Side-chain changes in a nanobody designed against ThiS

The starting design is a 121-residue nanobody that sits against the sulfur carrier protein ThiS, from Gammaproteobacteria, using its three binding loops (CDR1, CDR2 and CDR3) and part of its framework. None of these binders has been made or tested, so all structures and outcomes are computed.

Target sequence: MIIRVNGQPRDIPESCSAQHLITLLEMQNDKIAMEVNLEIVPRSTYSDFILKADDNVEIVRAIGGGKL

Starting design: QVQLQESGGGLVQAGGSLRLSCAASRSTSSIGTTNWYRQPPGMQRELVATIDSGDNTYYADSVKGRFTISRDRARNTVYLQMNSLKPEDTGVYYCNALEPIKGTRRAYNYWGQGTQVTVSS

The two are predicted to dock like this:
């Protein structure tokens, strides 16, 4: 199925979780924040949050530690 | 509830093969993804392979070309064919399934009990 990640179209598995997406993007070890359709997806929910076709996903990588 | 039962683990020499099975307790038509994880001794559990409802597959880089995930829908079973096994493949292998909850963005998360794979040199 097709979603948008930071404005770019990407083909991902059907019923992919937010956790699977960050693994496909090689971000599983990164400190990141995610929004899906302008709603924050908490990291604690990545493993059971299901992406849908045409979702707009925004991912921000915290470079240099990611705390204040 | 879905119960998952892994089988097919055991002791094998390096270069050998094993096929793991993950049998579900009921029809899997509502399952979104089925995953294999492994936990090496003294390490954290890691994702090995995924199959989705459309039969698309994903593999960790460490197993690409050696492992194949597949499904038999009539038997409600997902397989992991493991070829060219190495000692670093040793660990407990867990089956995991995500069942989407209709009308939501959430899923039920099911785990099997694990099956031991030991690869001797």
């Amino acid at each position: 199925m097709i979603i948008r990640v930071n404005g770019q179209p990407r083909d991902i598995p059907e019923s992919c979780s937010a956790q699977h997406l960050i693994t496909l993007l090689e971000m599983q070890n990164d400190k990141i924040a995610m929004e899906v359709n302008l709603e924050i997806v908490p990291r604690s929910t990545y493993s059971d949050f299901i992406l849908k076709a045409d979702d707009n996903v925004e991912i921000v990588r915290a470079i240099g530690g990611g705390k204040l | 509830q879905v119960q998952l039962q892994e089988s097919g683990g055991g002791l094998v020499q390096a270069g050998g093969s094993l096929r793991l099975s993950c049998a579900a307790s009921r029809s899997t038509s509502s399952i979104g993804t089925t995953n294999w994880y492994r936990q090496p001794p003294g390490m954290q559990r890691e994702l090995v392979a995924t199959i989705d409802s459309g039969d698309n597959t994903y593999y960790a880089d460490s197993v690409k070309g050696r492992f194949t995930i597949s499904r038999d829908r009539a038997r409600n079973t997902v397989y992991l064919q493991m070829n060219s096994l190495k000692p670093e493949d040793t660990g407990v292998y867990y089956c995991n399934a995500l069942e989407p909850i209709k009308g939501t963005r959430r899923a039920y998360n099911y785990w099997g009990q694990g099956t031991q794979v030991t690869v001797s040199s």

Numbering runs sequentially along each chain and follows no antibody scheme. The target's His20, in a helix, hydrogen-bonds to binder Asn35 and lies against binder Leu47 and Thr50. Binder Asp52 meets target Pro13 and Glu14, and binder Leu98 touches target Ser17. In CDR3, Arg105 and Ala107 pair backbone to backbone with target Ile50 and Asp48, respectively, while Arg105 and Arg106 form salt bridges to target Asp55 and Asp48.

Each mutant is built from the running best, initially this design, and compared with it. Changes carry forward only when the mutant becomes the running best.

1. What do Gly32Tyr and Asn35Ser in CDR1 do together with Asp52Gln in CDR2? Result: Computed binding goes down sharply. The mutant cannot be placed reliably, so its contacts are unknown. Serine may be too short to keep Asn35's hydrogen bond to target His20, and tyrosine may crowd target Glu14 and Ser15, which Gly32 only grazes. No single change can be blamed.

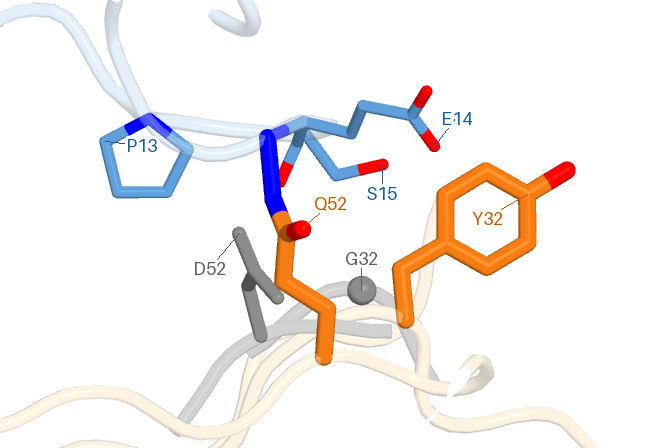
Asp52Gln and Gly32Tyr beside target Pro13, Glu14 and Ser15, with old side chains gray, new ones orange and target residues blue. Only one of the repeated predictions is pictured each time, with dashes for its possible hydrogen bonds; the text counts only contacts that most of the models share.

2. How does the design respond to Ile31Leu in CDR1 and Tyr58Ile in CDR2? Result: The modelled interaction gets stronger, and this becomes the running best. Tyr58 has no lasting contact, whereas Ile58 rests against target Pro13, His20, Thr23 and Leu24. Binder Leu47 gains contacts with target Thr23 and Gln28, and binder Asn56 with target Pro13, while binder Asp52 loses its hold on target Glu14. Neither residue at 31 engages the target, so a compact hydrophobic side chain on a largely nonpolar patch is the likelier explanation, though the changes are not separated.

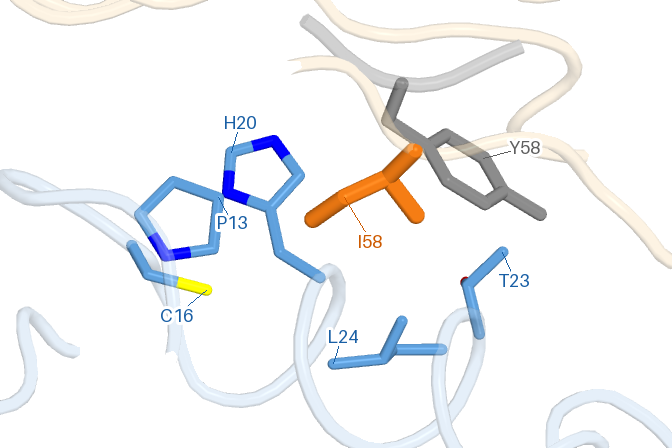
Tyr58Ile with target Pro13, Cys16, His20, Thr23 and Leu24.

3. What follows from Asn109Gln in CDR3? Result: The mutant is predicted to bind more tightly and becomes the running best. Asn109 only brushes target Asp48. Glutamine, one methylene longer, lies against it and hydrogen-bonds to target Ser47, while framework Tyr37 and Leu47 gain contact with target Gln19. Reach may give glutamine its edge over asparagine, although that does not make the new contacts essential.

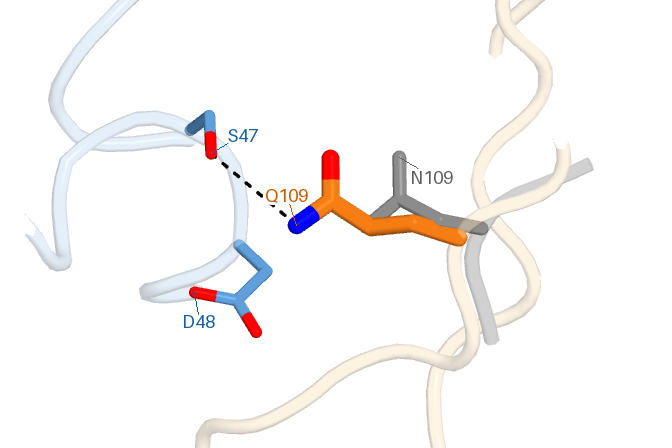
Asn109Gln with target Ser47 and Asp48.

4. What happens when Asp52Asn accompanies the reversions Ile58Tyr and Gln109Asn? Result: The modelled interface deteriorates severely. No dependable binding geometry emerges. Asp52 is by now marginal to the interface, so the likelier costs are giving up Ile58 on the target's nonpolar patch and shortening Gln109 beside target Ser47 and Asp48.

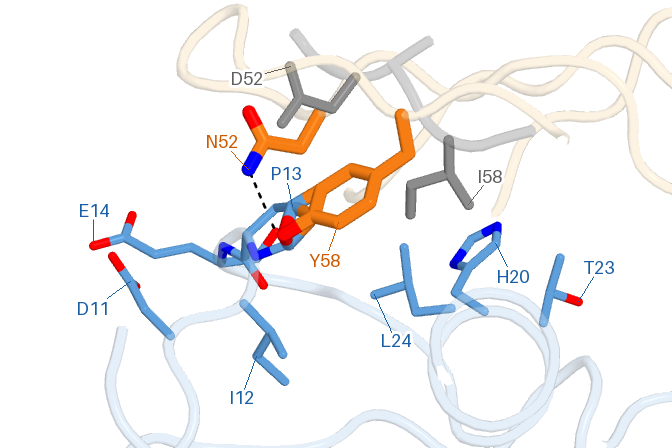
Ile58Tyr and Asp52Asn near target Pro13, Glu14, His20 and Leu24.

5. What is the effect of Asp52Asn with Arg106Val in CDR3? Result: The pair is expected to reduce affinity greatly. The model finds no trustworthy placement. Valine cannot reproduce Arg106's salt bridge to target Asp48, which is a plausible cause, although the accompanying change removes a charge too.

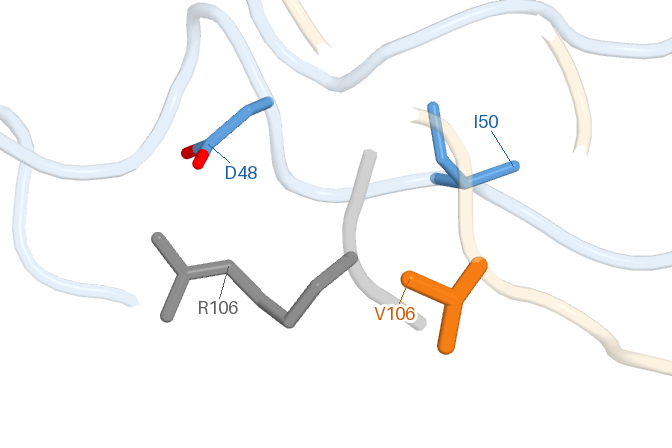
Arg106Val near target Asp48 and Ile50, with the mutant laid onto the running best's pose.

6. How do Arg105Trp and Arg106His in CDR3 fare? Result: Computed binding goes far down. The mutant's position on the target is uncertain. In the running best, Arg105 lies along target Phe49 and Lys52, and the arginines pair with target Asp55 and Asp48. Neutral tryptophan and shorter, mostly uncharged histidine probably suit these acidic partners poorly.

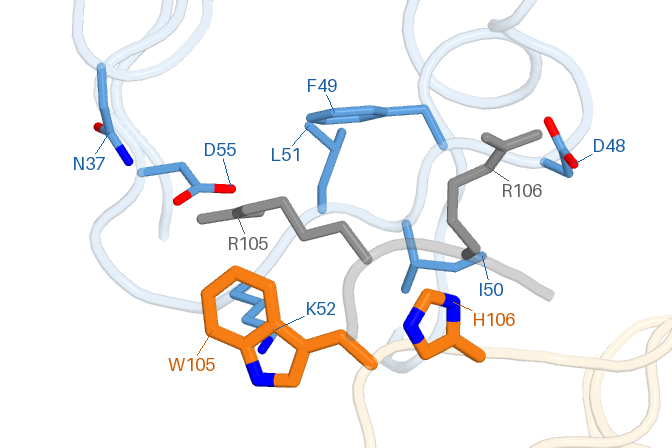
Arg105Trp and Arg106His, overlaid on the running best's pose, near target Asp48, Phe49, Ile50, Lys52 and Asp55.

7. What comes of Thr50Ser and Asp52Gly in CDR2? Result: The modelled interface improves, and both changes carry forward. Ser50 keeps the hydrogen bond to target His20 without threonine's packing against it, and Gly52 drops aspartate's faint touch on target Pro13 and Glu14. These contacts do not explain the gain. Removing a negative charge near target Glu14 is one possibility.

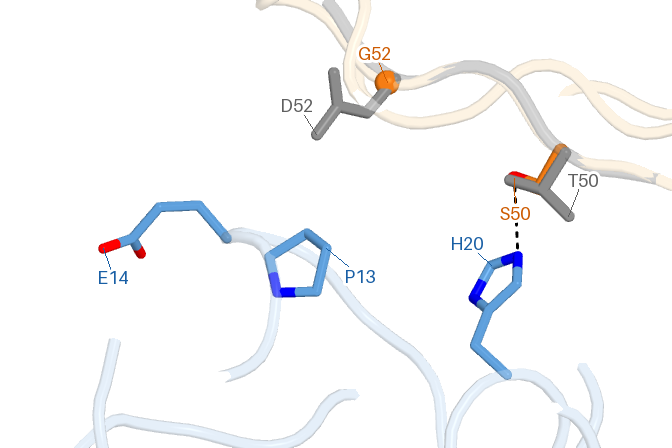
Thr50Ser and Asp52Gly with target Pro13, Glu14 and His20.

8. What does Pro100Arg in CDR3 do? Result: The mutant is predicted to bind much more weakly. Pro100 only skims target Ser15 and Ile50, yet with arginine there the complex cannot be modelled with confidence. Proline's rigid ring may hold the loop in shape, or the long, charged replacement may not fit.

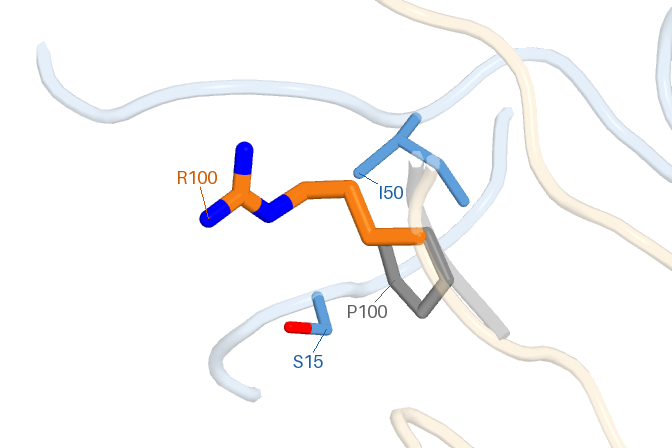
Pro100Arg with target Ser15 and Ile50.

9. How does CDR2 take Asn56Phe with Ile58Tyr? Result: The modelled interaction gets far weaker. Beforehand, Asn56 touches target Pro13, and Ile58 sits against target His20 and Leu24. Afterwards there is no reliable arrangement to inspect. Two aromatic rings may be too bulky for this patch.

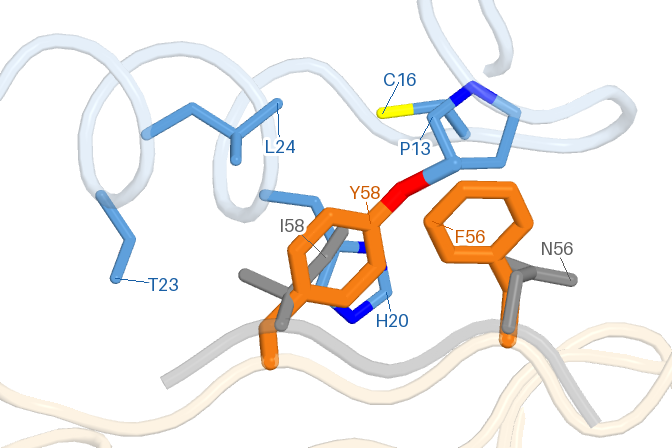
Ile58Tyr and Asn56Phe near target Pro13, His20, Thr23 and Leu24.

10. What happens with Gly32Ser in CDR1 plus Gly52Asn and Gly54Asn in CDR2? Result: Computed binding goes up, giving a new running best. Asn52 hydrogen-bonds to the backbone of target Glu14, where glycine has no stable contact. Position 32 still just grazes target Ser15, and 54 stays off the interface. A neutral amide may supply the bond without repelling the glutamate, though its share of the gain is not isolated. Asn52 also appears in mutants 4 and 5, suggesting that their losses come from the other changes or the different background.

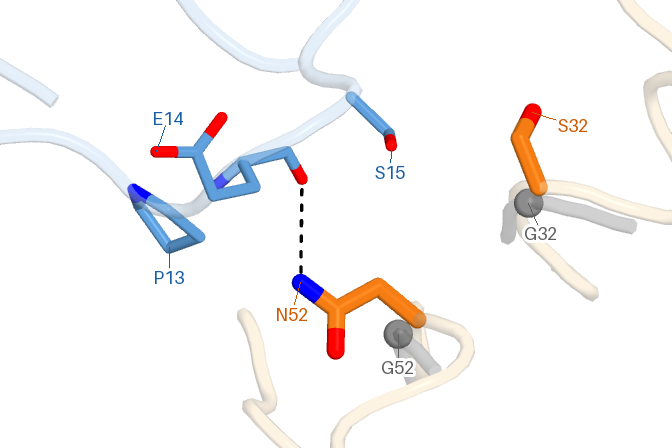
Gly52Asn and Gly32Ser with target Pro13, Glu14 and Ser15.

11. What is the effect of Gln109Ser? Result: Computed binding stays about level, and Gln109 is retained. Serine loses the hydrogen bond to target Ser47 and hardly reaches target Asp48. However, binder Arg106 now presses against that aspartate and bonds to its backbone, which may compensate.

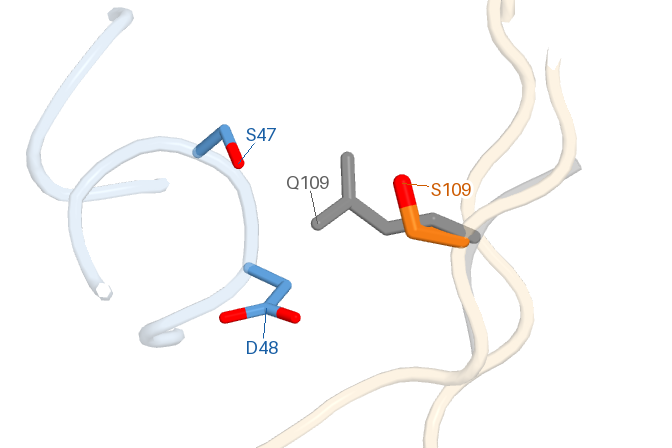
Gln109Ser with target Ser47 and Asp48.

12. How do Ser50Ala and Tyr59Ile in CDR2 affect the design? Result: Predicted affinity is essentially unchanged, so the running best stands. Alanine trades serine's hydrogen bond to target His20 for nonpolar contact with it, and Ile59 loses tyrosine's light touch on target Thr23. The hydroxyl at binder position 50 appears dispensable.

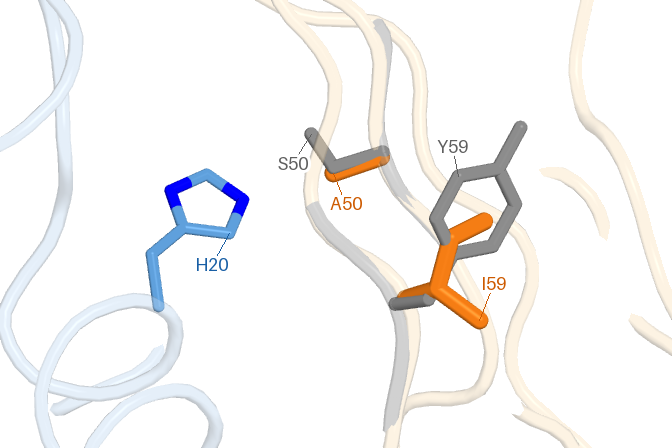
Ser50Ala and Tyr59Ile with target His20.

13. What about Gln109His? Result: This change is expected to reduce affinity and is not kept. Histidine still touches target Ser47, bonding to its backbone, but leaves target Asp48. Binder Arg106 shifts its packing from target Thr45 to Asp48, and binder Tyr37 loses target Gln19. The rigid ring may nudge the interface in a way that flexible glutamine and small serine do not.

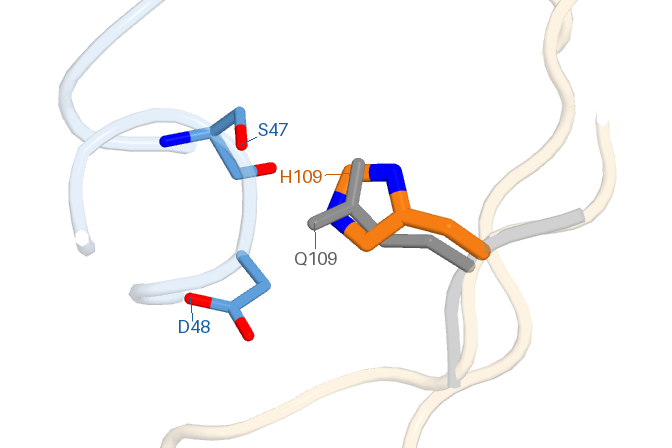
Gln109His with target Ser47 and Asp48.

14. What do the reversions Ser32Gly and Ile58Tyr do? Result: The modelled interface deteriorates markedly. Position 32 brushes target Ser15 either way. Tyr58 keeps isoleucine's contacts with target Pro13 and Leu24 but loses target His20. Every mutant restoring this tyrosine has far weaker computed binding, which suggests that isoleucine fits better, although the reversion always comes with other changes.

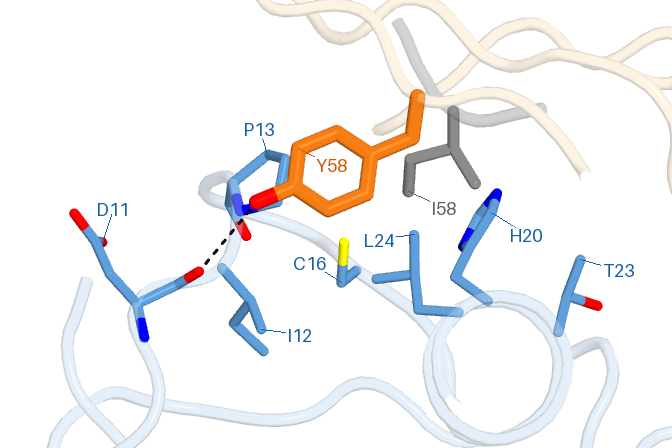
Ile58Tyr near target Pro13, His20, Thr23 and Leu24.

15. What follows from Ala107Lys and Gln109Lys in CDR3? Result: Computed binding goes down steeply. The mutant has no well-defined placement. In the running best, Ala107 lies against target Ile50 with its backbone bonded to target Asp48, and Gln109 meets target Ser47 and Asp48. Although lysine complements aspartate in charge, these long side chains may disrupt the close backbone pairing.

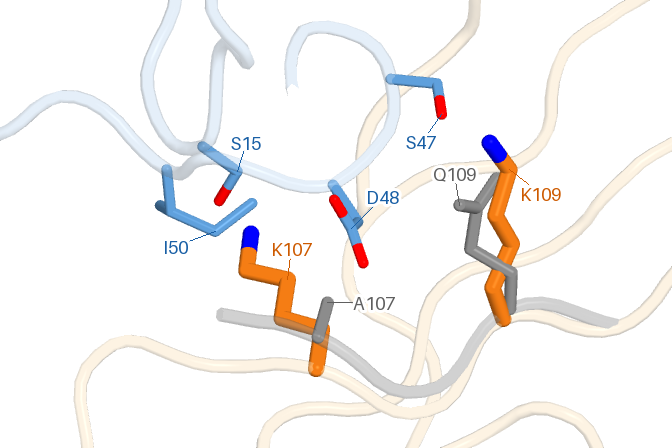
Ala107Lys and Gln109Lys, laid onto the running best's pose, near target Ser15, Ser47, Asp48 and Ile50.

16. How does the design respond to Ser50Thr and Gln109Asn? Result: The mutant is predicted to bind far more weakly. Thr50 keeps the hydrogen bond to target His20 and adds packing, while Asn109 scarcely reaches target Ser47 and Asp48. Serine at 109 sheds similar contacts without penalty, so their loss alone does not explain the drop. Asparagine may lack the compensation from binder Arg106, or threonine's methyl group may be unfavorable.

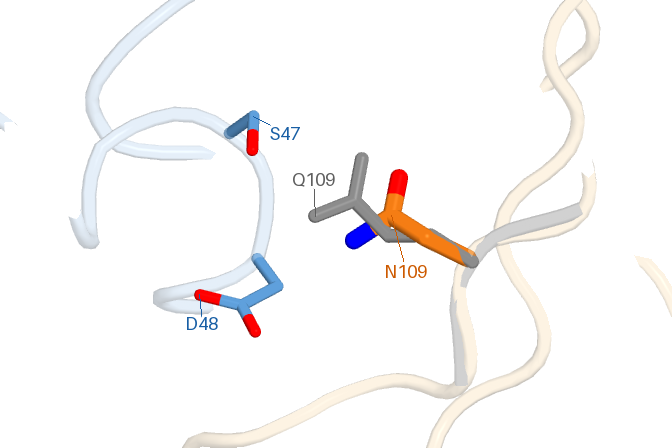
Gln109Asn with target Ser47 and Asp48.

The best design overall is mutant 10, which is predicted to bind far more tightly than the start and has a confidently modelled interface. Relative to the start it carries Ile31Leu, Gly32Ser, Thr50Ser, Asp52Asn, Gly54Asn, Tyr58Ile and Asn109Gln.

Final design: QVQLQESGGGLVQAGGSLRLSCAASRSTSSLSTTNWYRQPPGMQRELVASINSNDNTIYADSVKGRFTISRDRARNTVYLQMNSLKPEDTGVYYCNALEPIKGTRRAYQYWGQGTQVTVSS

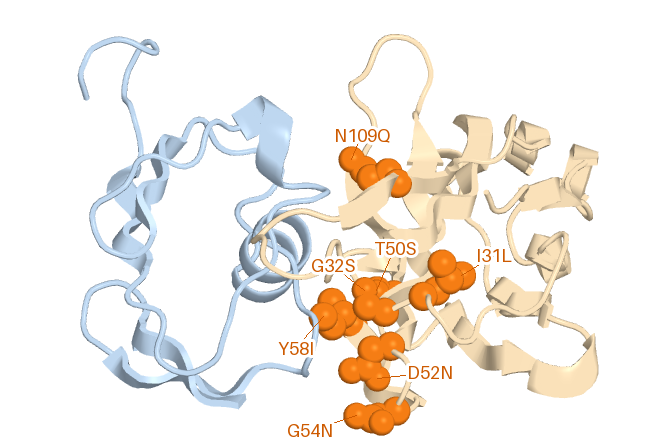
The whole final complex, with the target pale blue, the binder pale orange and side chains that differ from the start as orange spheres.

Around the target's His20 helix and Pro13 loop, the predictions favor compact binder side chains: hydrophobic isoleucine at 58, serine or alanine at 50, and probably neutral asparagine at 52 to bond with the target backbone. Binder Thr33, Asn35, Tyr37, Leu47 and Asn56 complete this surface. Along the target's Ser47 to Asp55 stretch, they favor binder arginines at 105 and 106 facing the aspartates, small Ala107 where the backbones pair, and glutamine or serine at 109, with Pro100 retained in the loop.

The predictions disfavor arginine at binder position 100 and histidine or asparagine at 109. On the evidence of combined changes only, they also argue against aromatic rings at 32, 56 and 58, shortening Asn35, replacing Arg105 or Arg106, and lysines at 107 and 109.